Substitutions in an antibody Fv modelled against a Rhizobiaceae DUF982 domain-containing protein

Target, the DUF982 domain-containing protein: MAEIRKWARPISFVSPLTGDYRTIESASDAIAVLRGAGWPVQAGKQLREARKICVEVIDGKRPPAEARRAFIAAAVEAHVFVKEK

Starting Fv: VH: QVQLVQSGAEVKKPGASVKVSCKASGYTFTDTDMHWVRQAPGQGLEWMGYIYPRSGYTKYNEKFRGKATMTSDTSASTAYMELSSLRSDDTAVYYCARRNLIRGGLMYWGQGTTVTVSS VL: DIVMTQSPSTLSASVGDRVTITCKASQDIMDDLAWYQQKPGKAPKLLISDATSLKSGVPSRFSGSGSGTEFTLTISSLQPDDFATYFCQQYDLAPFTFGQGTKLEIK

Computed backbone of the complex, before any changes:
Amino acid sequence: MAEIRKWARPISFVSPLTGDYRTIESASDAIAVLRGAGWPVQAGKQLREARKICVEVIDGKRPPAEARRAFIAAAVEAHVFVKEK
Amino acid sequence: QVQLVQSGAEVKKPGASVKVSCKASGYTFTDTDMHWVRQAPGQGLEWMGYIYPRSGYTKYNEKFRGKATMTSDTSASTAYMELSSLRSDDTAVYYCARRNLIRGGLMYWGQGTTVTVSS
Amino acid sequence: DIVMTQSPSTLSASVGDRVTITCKASQDIMDDLAWYQQKPGKAPKLLISDATSLKSGVPSRFSGSGSGTEFTLTISSLQPDDFATYFCQQYDLAPFTFGQGTKLEIK
Repeated sequence: MAEIRKWARPISFVSPLTGDYRTIESASDAIAVLRGAGWPVQAGKQLREARKICVEVIDGKRPPAEARRAFIAAAVEAHVFVKEK
Repeated sequence: QVQLVQSGAEVKKPGASVKVSCKASGYTFTDTDMHWVRQAPGQGLEWMGYIYPRSGYTKYNEKFRGKATMTSDTSASTAYMELSSLRSDDTAVYYCARRNLIRGGLMYWGQGTTVTVSS
Repeated sequence: DIVMTQSPSTLSASVGDRVTITCKASQDIMDDLAWYQQKPGKAPKLLISDATSLKSGVPSRFSGSGSGTEFTLTISSLQPDDFATYFCQQYDLAPFTFGQGTKLEIK
């Protein structure tokens, strides 16, 4: 059962590799981006941690805010500019 | 229902090229990557790469860079893979596959396209 | 490239047996591992994602375990429909490599 728990303040960004504009509101949104072509790096400590945390949030093991923070850390690592709302 | 339908079997001579198509339906084609996987006769599976149809971005397994070219036509919801300078060891079944959006793994697969390269 | 090594390469078993297939990664891949079943002439079929997550519609006799570098697919009571070739695949780092496969044959 997929329970989509949104975090309070969405994140938006434009992928420097693909030009795709994305708005991220949940761990599900985030992991789809972190695993997909929209992410400019394929390796990184923060990337791998963010994927792990997102899966754990989707599984109900962590609060959504932890995935939001982990996504931002992965963006900093990858030099991806994000807009917080 | 997600469905991936590939073009039919091809018999080619060495040195020729072939273009395999993979028509997608049941989802928004531009939302995720399309992967290509090859399987030589009696052998295992090899990941060849993917294309992200919205932008045309590609990621190749370096083993197939220069051999395979992945493109897409978003208006037709179709991914393509072209193999150039065919050799007998390019004989294989070629699959398109779409990744699972949330969980990992390749969830939806085309039926496969057999490419046979013989003199 | 991350090398995925499956064992055994071939496994002979009888209906009702409990069977296990092991997949070892050459480096830590966290839980980014899938298991597939393939029957002759057919495309692979996803069984398990993220090492342990059973795909909807896959019988509960299939289970996955492991993390990091060692992973196991278990069939708790083998059925006639389960004779096939099984592949693991990692998706931590491209190229997203497969194991060489394990052929499960009827004894």

The site comprised a helical surface, bearing Arg35, Arg48, Arg51, Lys52, Val55, Ile58 and Asp59, and loop residues including Leu17, Gly36 to Gly38, Gln42 and Ala43. Target residues are unprefixed, whereas H: and L: mark the antibody's heavy and light chains, each numbered sequentially. All structures and binding effects described here were predicted by computation, not measured.

In the starting model, light-chain aspartates formed salt bridges with the three target arginines. Tyrosines of CDR-H2 gathered around Ala37, while CDR-H3 reached Ala32, Ile58 and Asp59. Each candidate was made from, and compared with, the best design to that point, termed the parent sequence.

(1) L:D50N replaced a CDR-L2 aspartate that formed a salt bridge with Arg35. The candidate outperformed the starting design in silico and became the parent sequence. L:Asn50 only grazed Arg35 and Val55, but H:Arg99 now packed against Arg35 and H:Ile102 against Ile31. Closer seating of CDR-H3 may have outweighed the lost charge pair in this background.

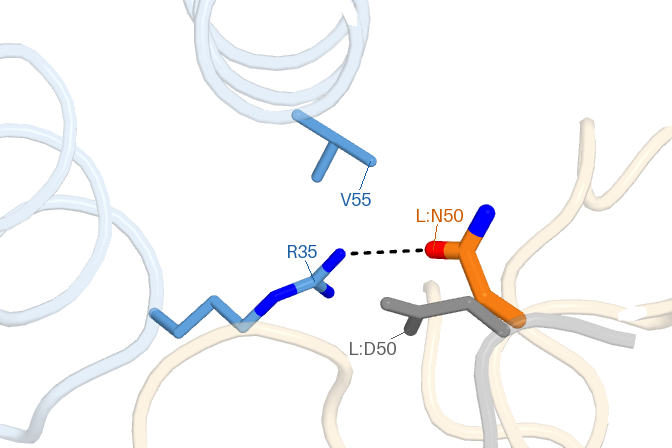
L:D50N near Arg35 and Val55, with the old side chain gray, the new one orange and target residues blue. Only one of the repeated predictions is pictured each time, with dashes for its possible hydrogen bonds; a bond that most other predictions lack is treated as absent in the text.

(2) H:D33E + L:D32Y altered a CDR-H1 aspartate hydrogen-bonded to the Ala37 backbone and a CDR-L1 aspartate paired with Arg35 and Arg51. In silico, the combination underperformed by a wide margin and was discarded. No reliable binding geometry emerged. Removing a carboxylate shared by two arginines was a plausible cause, although neither substitution was tested alone.

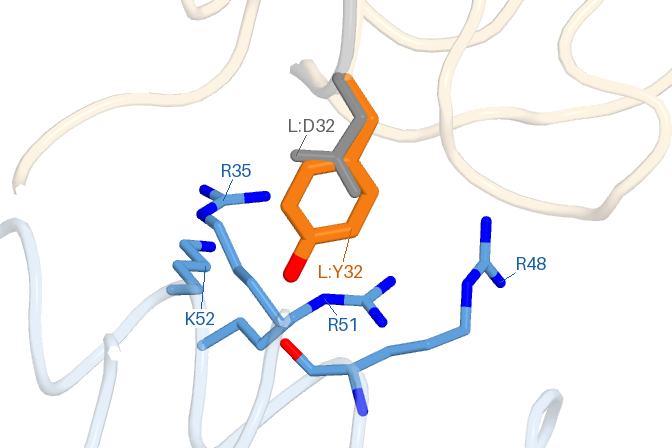
L:D32Y overlaid on the parent's pose, with Arg35, Arg48, Arg51 and Lys52.

(3) H:R99D reversed the charge of a CDR-H3 residue that hydrogen-bonded to the Ala32 backbone and lay against Arg35. This candidate greatly underperformed the parent sequence, and its placement on the target was uncertain. Although an acid might seem suited to Arg35, aspartate may have been too short to fill the space, or unfavorable near the already acidic light chain.

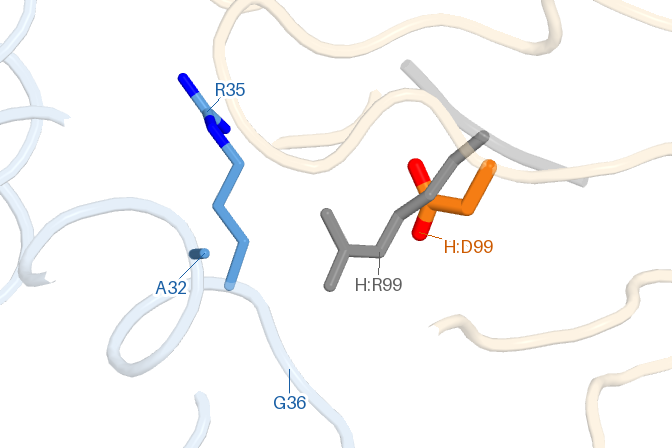
H:R99D with Ala32, Arg35 and Gly36.

(4) In CDR-L3, L:D92L exchanged an aspartate that bridged Arg48 and Arg51 for leucine. The result underperformed severely in silico, and the complex could not be modelled with confidence. Leucine has a similar branched shape but no charge, so the loss of both salt bridges probably accounted for the decline.

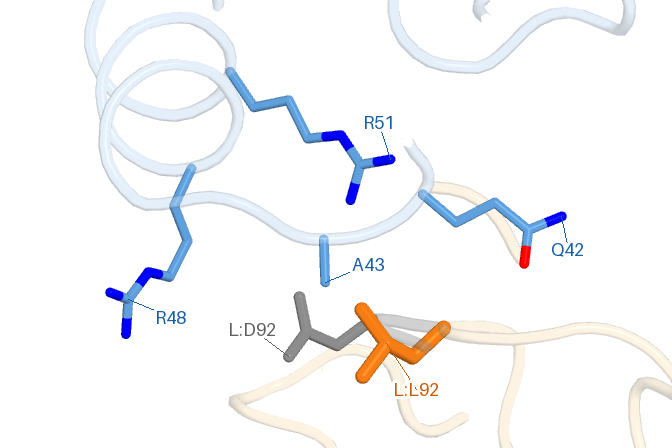
L:D92L with Gln42, Ala43, Arg48 and Arg51.

(5) H:R99I + H:R103E removed two CDR-H3 arginines, the first contacting Ala32 and Arg35 and the second paired with Asp59. The candidate heavily underperformed the parent sequence and gave no dependable pose. Glutamate facing Asp59 would be expected to turn attraction into repulsion, but its effect could not be separated from that of the isoleucine.

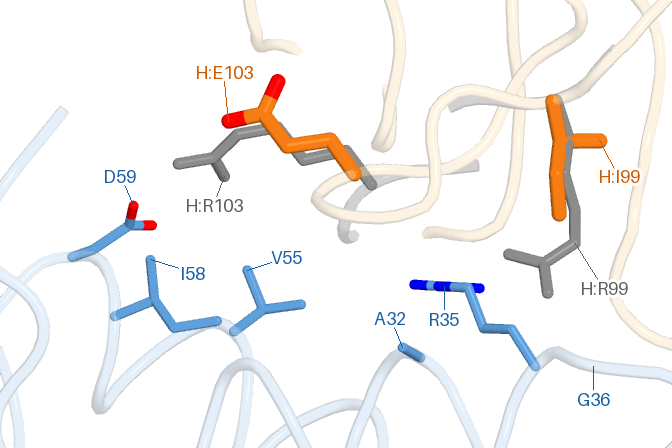
H:R99I + H:R103E overlaid on the parent's pose, with target residues including Ala32, Arg35 and Asp59.

(6) L:M30D put an acid in place of the CDR-L1 methionine resting against Arg48 and Lys52. It strongly underperformed in silico, leaving the binding mode unresolved. The long hydrocarbon stems of arginine and lysine offer a packing surface, which methionine could probably cover and a short carboxylate could not, despite its complementary charge.

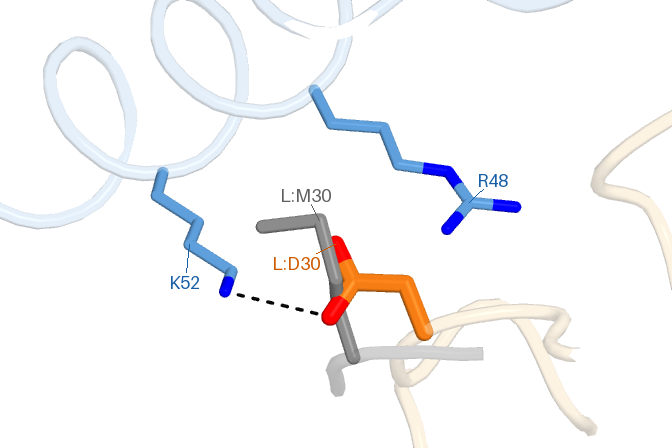
L:M30D with Arg48 and Lys52.

(7) H:D33Q + L:A94Y changed the aspartate bonded to the Ala37 backbone and a CDR-L3 alanine in marginal contact with Gln42. The pair outperformed the parent sequence in silico, and both were carried forward. H:Gln33 hydrogen-bonded to the Arg35 backbone, and L:Tyr94 packed against Gln42. H:Leu101 gained packing with Ala32 and a bond from its backbone to Arg35. Meanwhile, H:Arg99 lost its Ala32 bond and lay near the like charge of Arg35, and H:Ile102 left Ile58. The gains apparently outweighed these costs, though neither substitution could be credited alone.

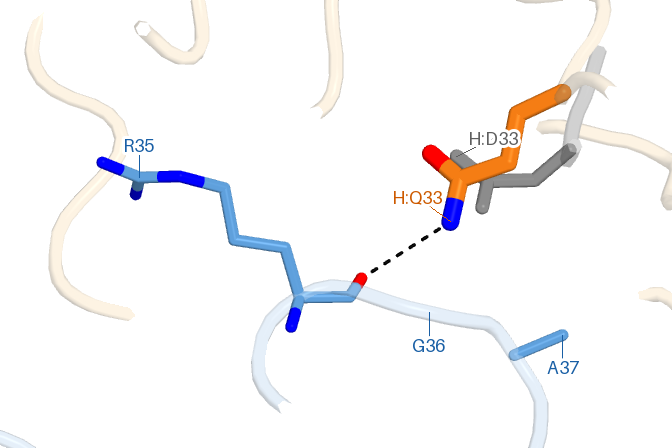
H:D33Q with Arg35, Gly36 and Ala37.

(8) L:S53D introduced a charge at a CDR-L2 serine that had no persistent target contact. The candidate underperformed in silico and was not retained. The new aspartate lay close to Asp59, suggesting repulsion at this acidic spot in an otherwise largely basic site.

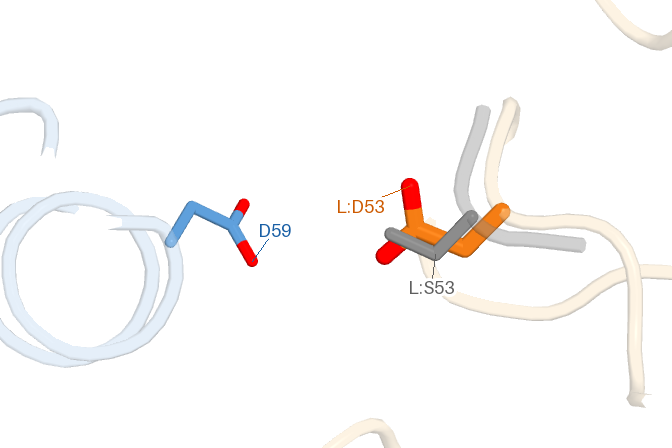
L:S53D with Asp59.

(9) H:Y57M + L:Y94S replaced two tyrosines, which packed against Ala37 and Gln42, respectively. Together they underperformed the parent sequence. H:Met57 contacted Ala37 and Gly38, and H:Ser55 gained Leu17, but L:Ser94 made no lasting contact. Packing of H:Tyr50 against Ala37 and of L:Leu93 against Ala43 also disappeared. Reduced coverage of Gln42 and Ala43 may have contributed, although the paired change left this unproven.

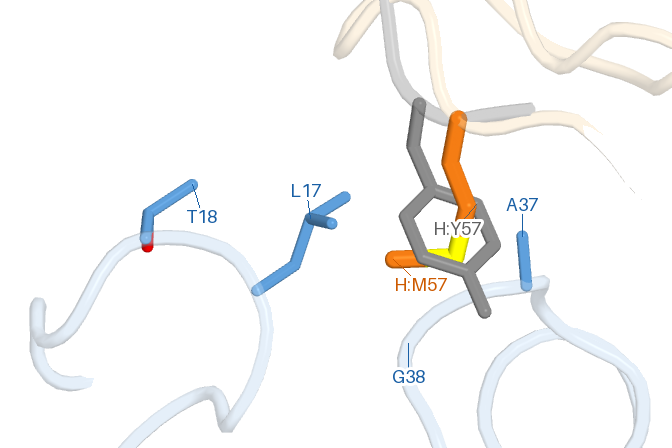
H:Y57M with Leu17, Thr18, Ala37 and Gly38.

(10) L:D31L placed leucine at a CDR-L1 position where aspartate made no stable contact with the target. In silico this candidate outperformed the parent sequence, which it replaced. The leucine likewise lacked a steady partner, so the contacts did not explain the improvement.

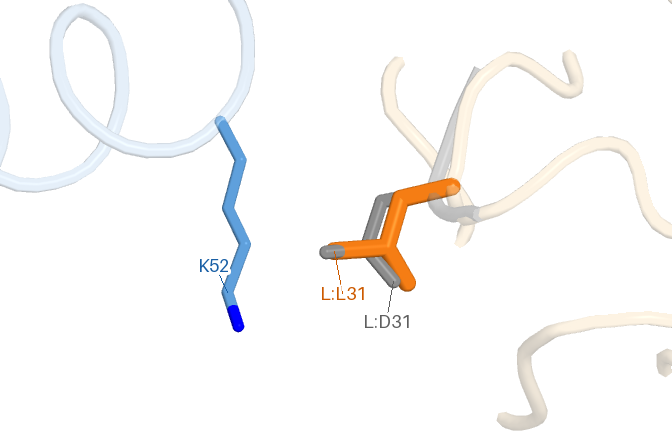
L:D31L with Lys52.

(11) H:Q33Y substituted an aromatic ring for the glutamine bonded to the Arg35 backbone. It underperformed by a large margin in silico, and glutamine was kept. H:Tyr33 packed against Gly36 and Ala37 and bonded to the Ala37 backbone. CDR-H2 gained contacts with Thr18 and Asp20, including a salt bridge, while H:Tyr52 lost Leu17 and H:Tyr57 lost Gly38. The bulky ring may have shifted the heavy chain into a poorer fit that the added contacts could not offset.

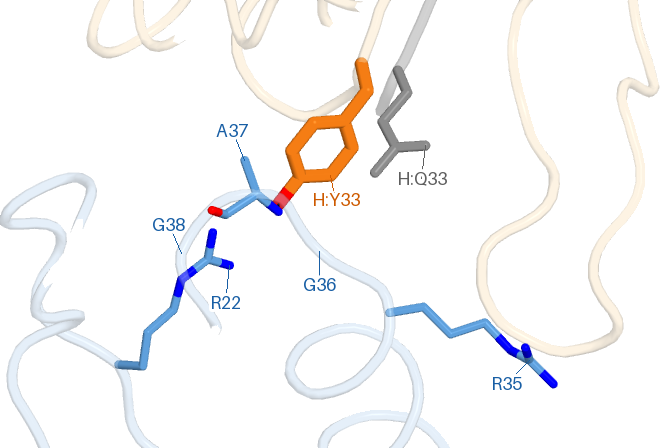
H:Q33Y with Arg22, Arg35, Gly36, Ala37 and Gly38.

(12) H:Y52M changed a CDR-H2 tyrosine lying against Leu17 and Ala37. The candidate performed about as well as the parent sequence, which was retained. Methionine preserved only the Ala37 contact, suggesting that nonpolar bulk sufficed here without an aromatic ring.

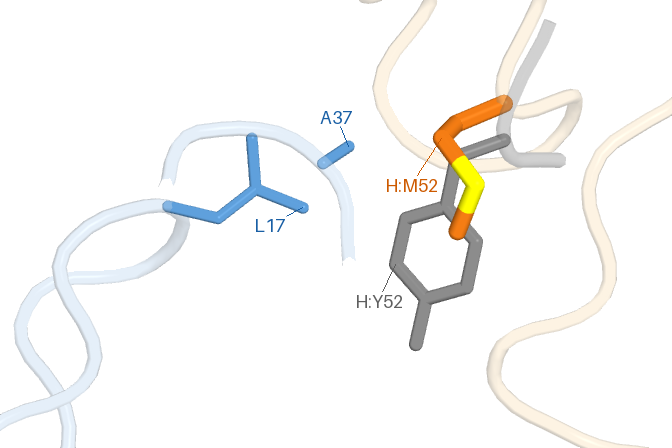
H:Y52M with Leu17 and Ala37.

(13) H:R99Q neutralized the arginine that packed against Arg35 despite their like charges. The outcome in silico was essentially unchanged, and the substitution was not adopted. H:Gln99 scarcely reached Arg35. Heavy-chain contacts formed with Thr18, Gly36 and Gly38, while others with Leu17, Ala37 and Arg35 were lost. Relief of repulsion may have balanced the lost packing. Arginine was thus dispensable in this background, although aspartate had not been tolerated earlier.

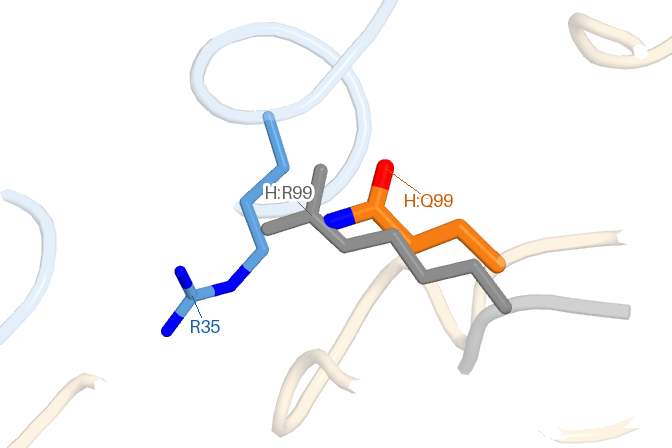
H:R99Q with Arg35.

(14) L:N50D restored the starting aspartate where asparagine now packed against Val55. The reversion outperformed the parent sequence in silico and was carried forward. L:Asp50 regained the Arg35 salt bridge while keeping Val55. H:Arg103 added packing with Ile58, and L:Leu31 with Lys52 and Val55, whereas H:Ile102 lost Ile31. The contrast with candidate 1 implied a dependence on context: with H:Asp33 and L:Asp31 gone, the binder may have accommodated this negative charge more readily.

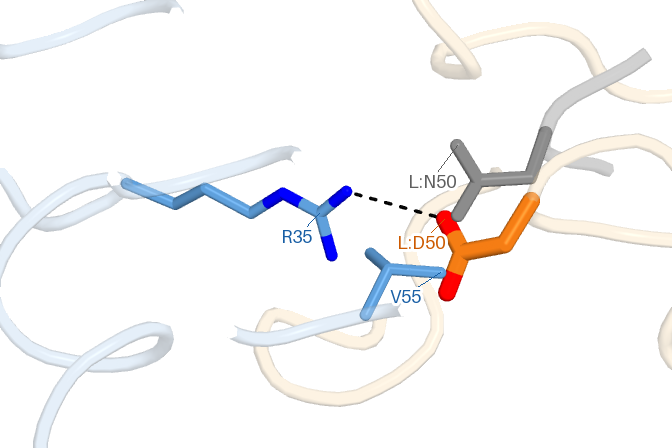
L:N50D with Arg35 and Val55.

(15) H:G104Q added a side chain to a CDR-H3 glycine that only brushed Arg35. The candidate drastically underperformed in silico and could not be positioned reliably. Glutamine may have crowded the residues around Arg35, or the loop may have required a backbone conformation favored by glycine.

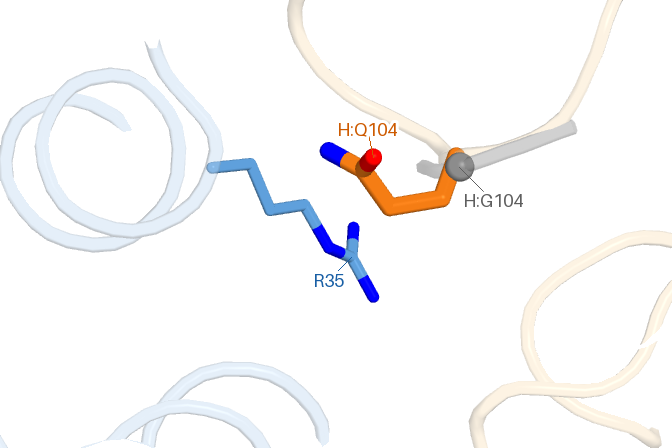
H:G104Q overlaid on the parent's pose, with Arg35.

(16) L:M30Y exchanged the methionine against Arg48 and Lys52 for tyrosine. This candidate roughly matched the parent sequence in silico, and methionine stayed. The ring packed against the same two residues. Together with candidate 6, this suggested that the position needed a sizeable packing surface more than an opposite charge.

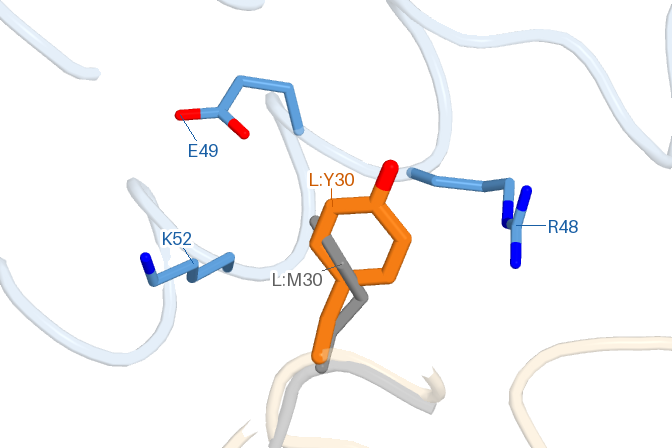
L:M30Y with Arg48, Glu49 and Lys52.

The best design overall was candidate 14: VH: QVQLVQSGAEVKKPGASVKVSCKASGYTFTDTQMHWVRQAPGQGLEWMGYIYPRSGYTKYNEKFRGKATMTSDTSASTAYMELSSLRSDDTAVYYCARRNLIRGGLMYWGQGTTVTVSS VL: DIVMTQSPSTLSASVGDRVTITCKASQDIMLDLAWYQQKPGKAPKLLISDATSLKSGVPSRFSGSGSGTEFTLTISSLQPDDFATYFCQQYDLYPFTFGQGTKLEIK

It differed from the starting Fv by H:D33Q + L:D31L + L:A94Y and far outperformed it in silico, with a confidently predicted interface.

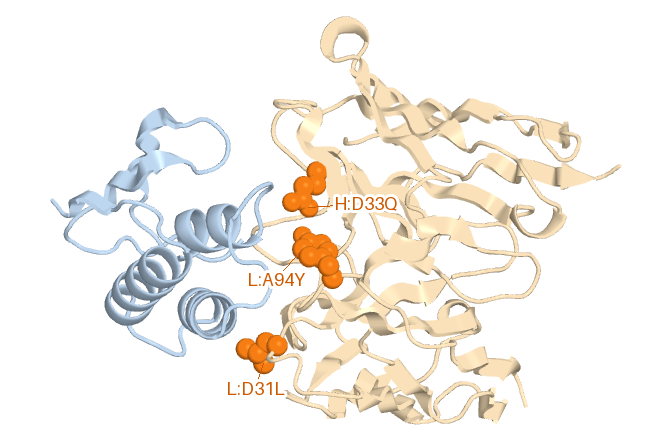
The final complex, with the target pale blue, the binder pale orange and side chains differing from the start as orange spheres.

Taken together, the predictions favored a binder that met the target's arginines with precisely placed carboxylates: L:Asp32 at Arg35 and Arg51, L:Asp92 at Arg48 and Arg51, and, depending on background, L:Asp50 at Arg35. Arg35 also formed hydrogen bonds with the backbones of H:Leu101 and H:Ile102, while H:Arg103 supplied the positive partner for Asp59. The evidence for L:Asp32 and H:Arg103 came only from contacts and paired substitutions.

Around these charges, the models favored packing side chains: methionine or tyrosine at L:30 against Arg48 and Lys52, leucine at L:31 against Lys52, Val55 and Glu56, and tyrosine or methionine at H:52 against Ala37. H:Gln33, at the Arg35 backbone, and L:Tyr94, at Gln42, were favored as a pair, and H:99 accepted arginine or glutamine. Predicted binding suffered with tyrosine at H:33, glutamine in place of H:Gly104, leucine at L:92, or additional aspartates at L:30, L:53 or H:99, despite the site's overall positive charge.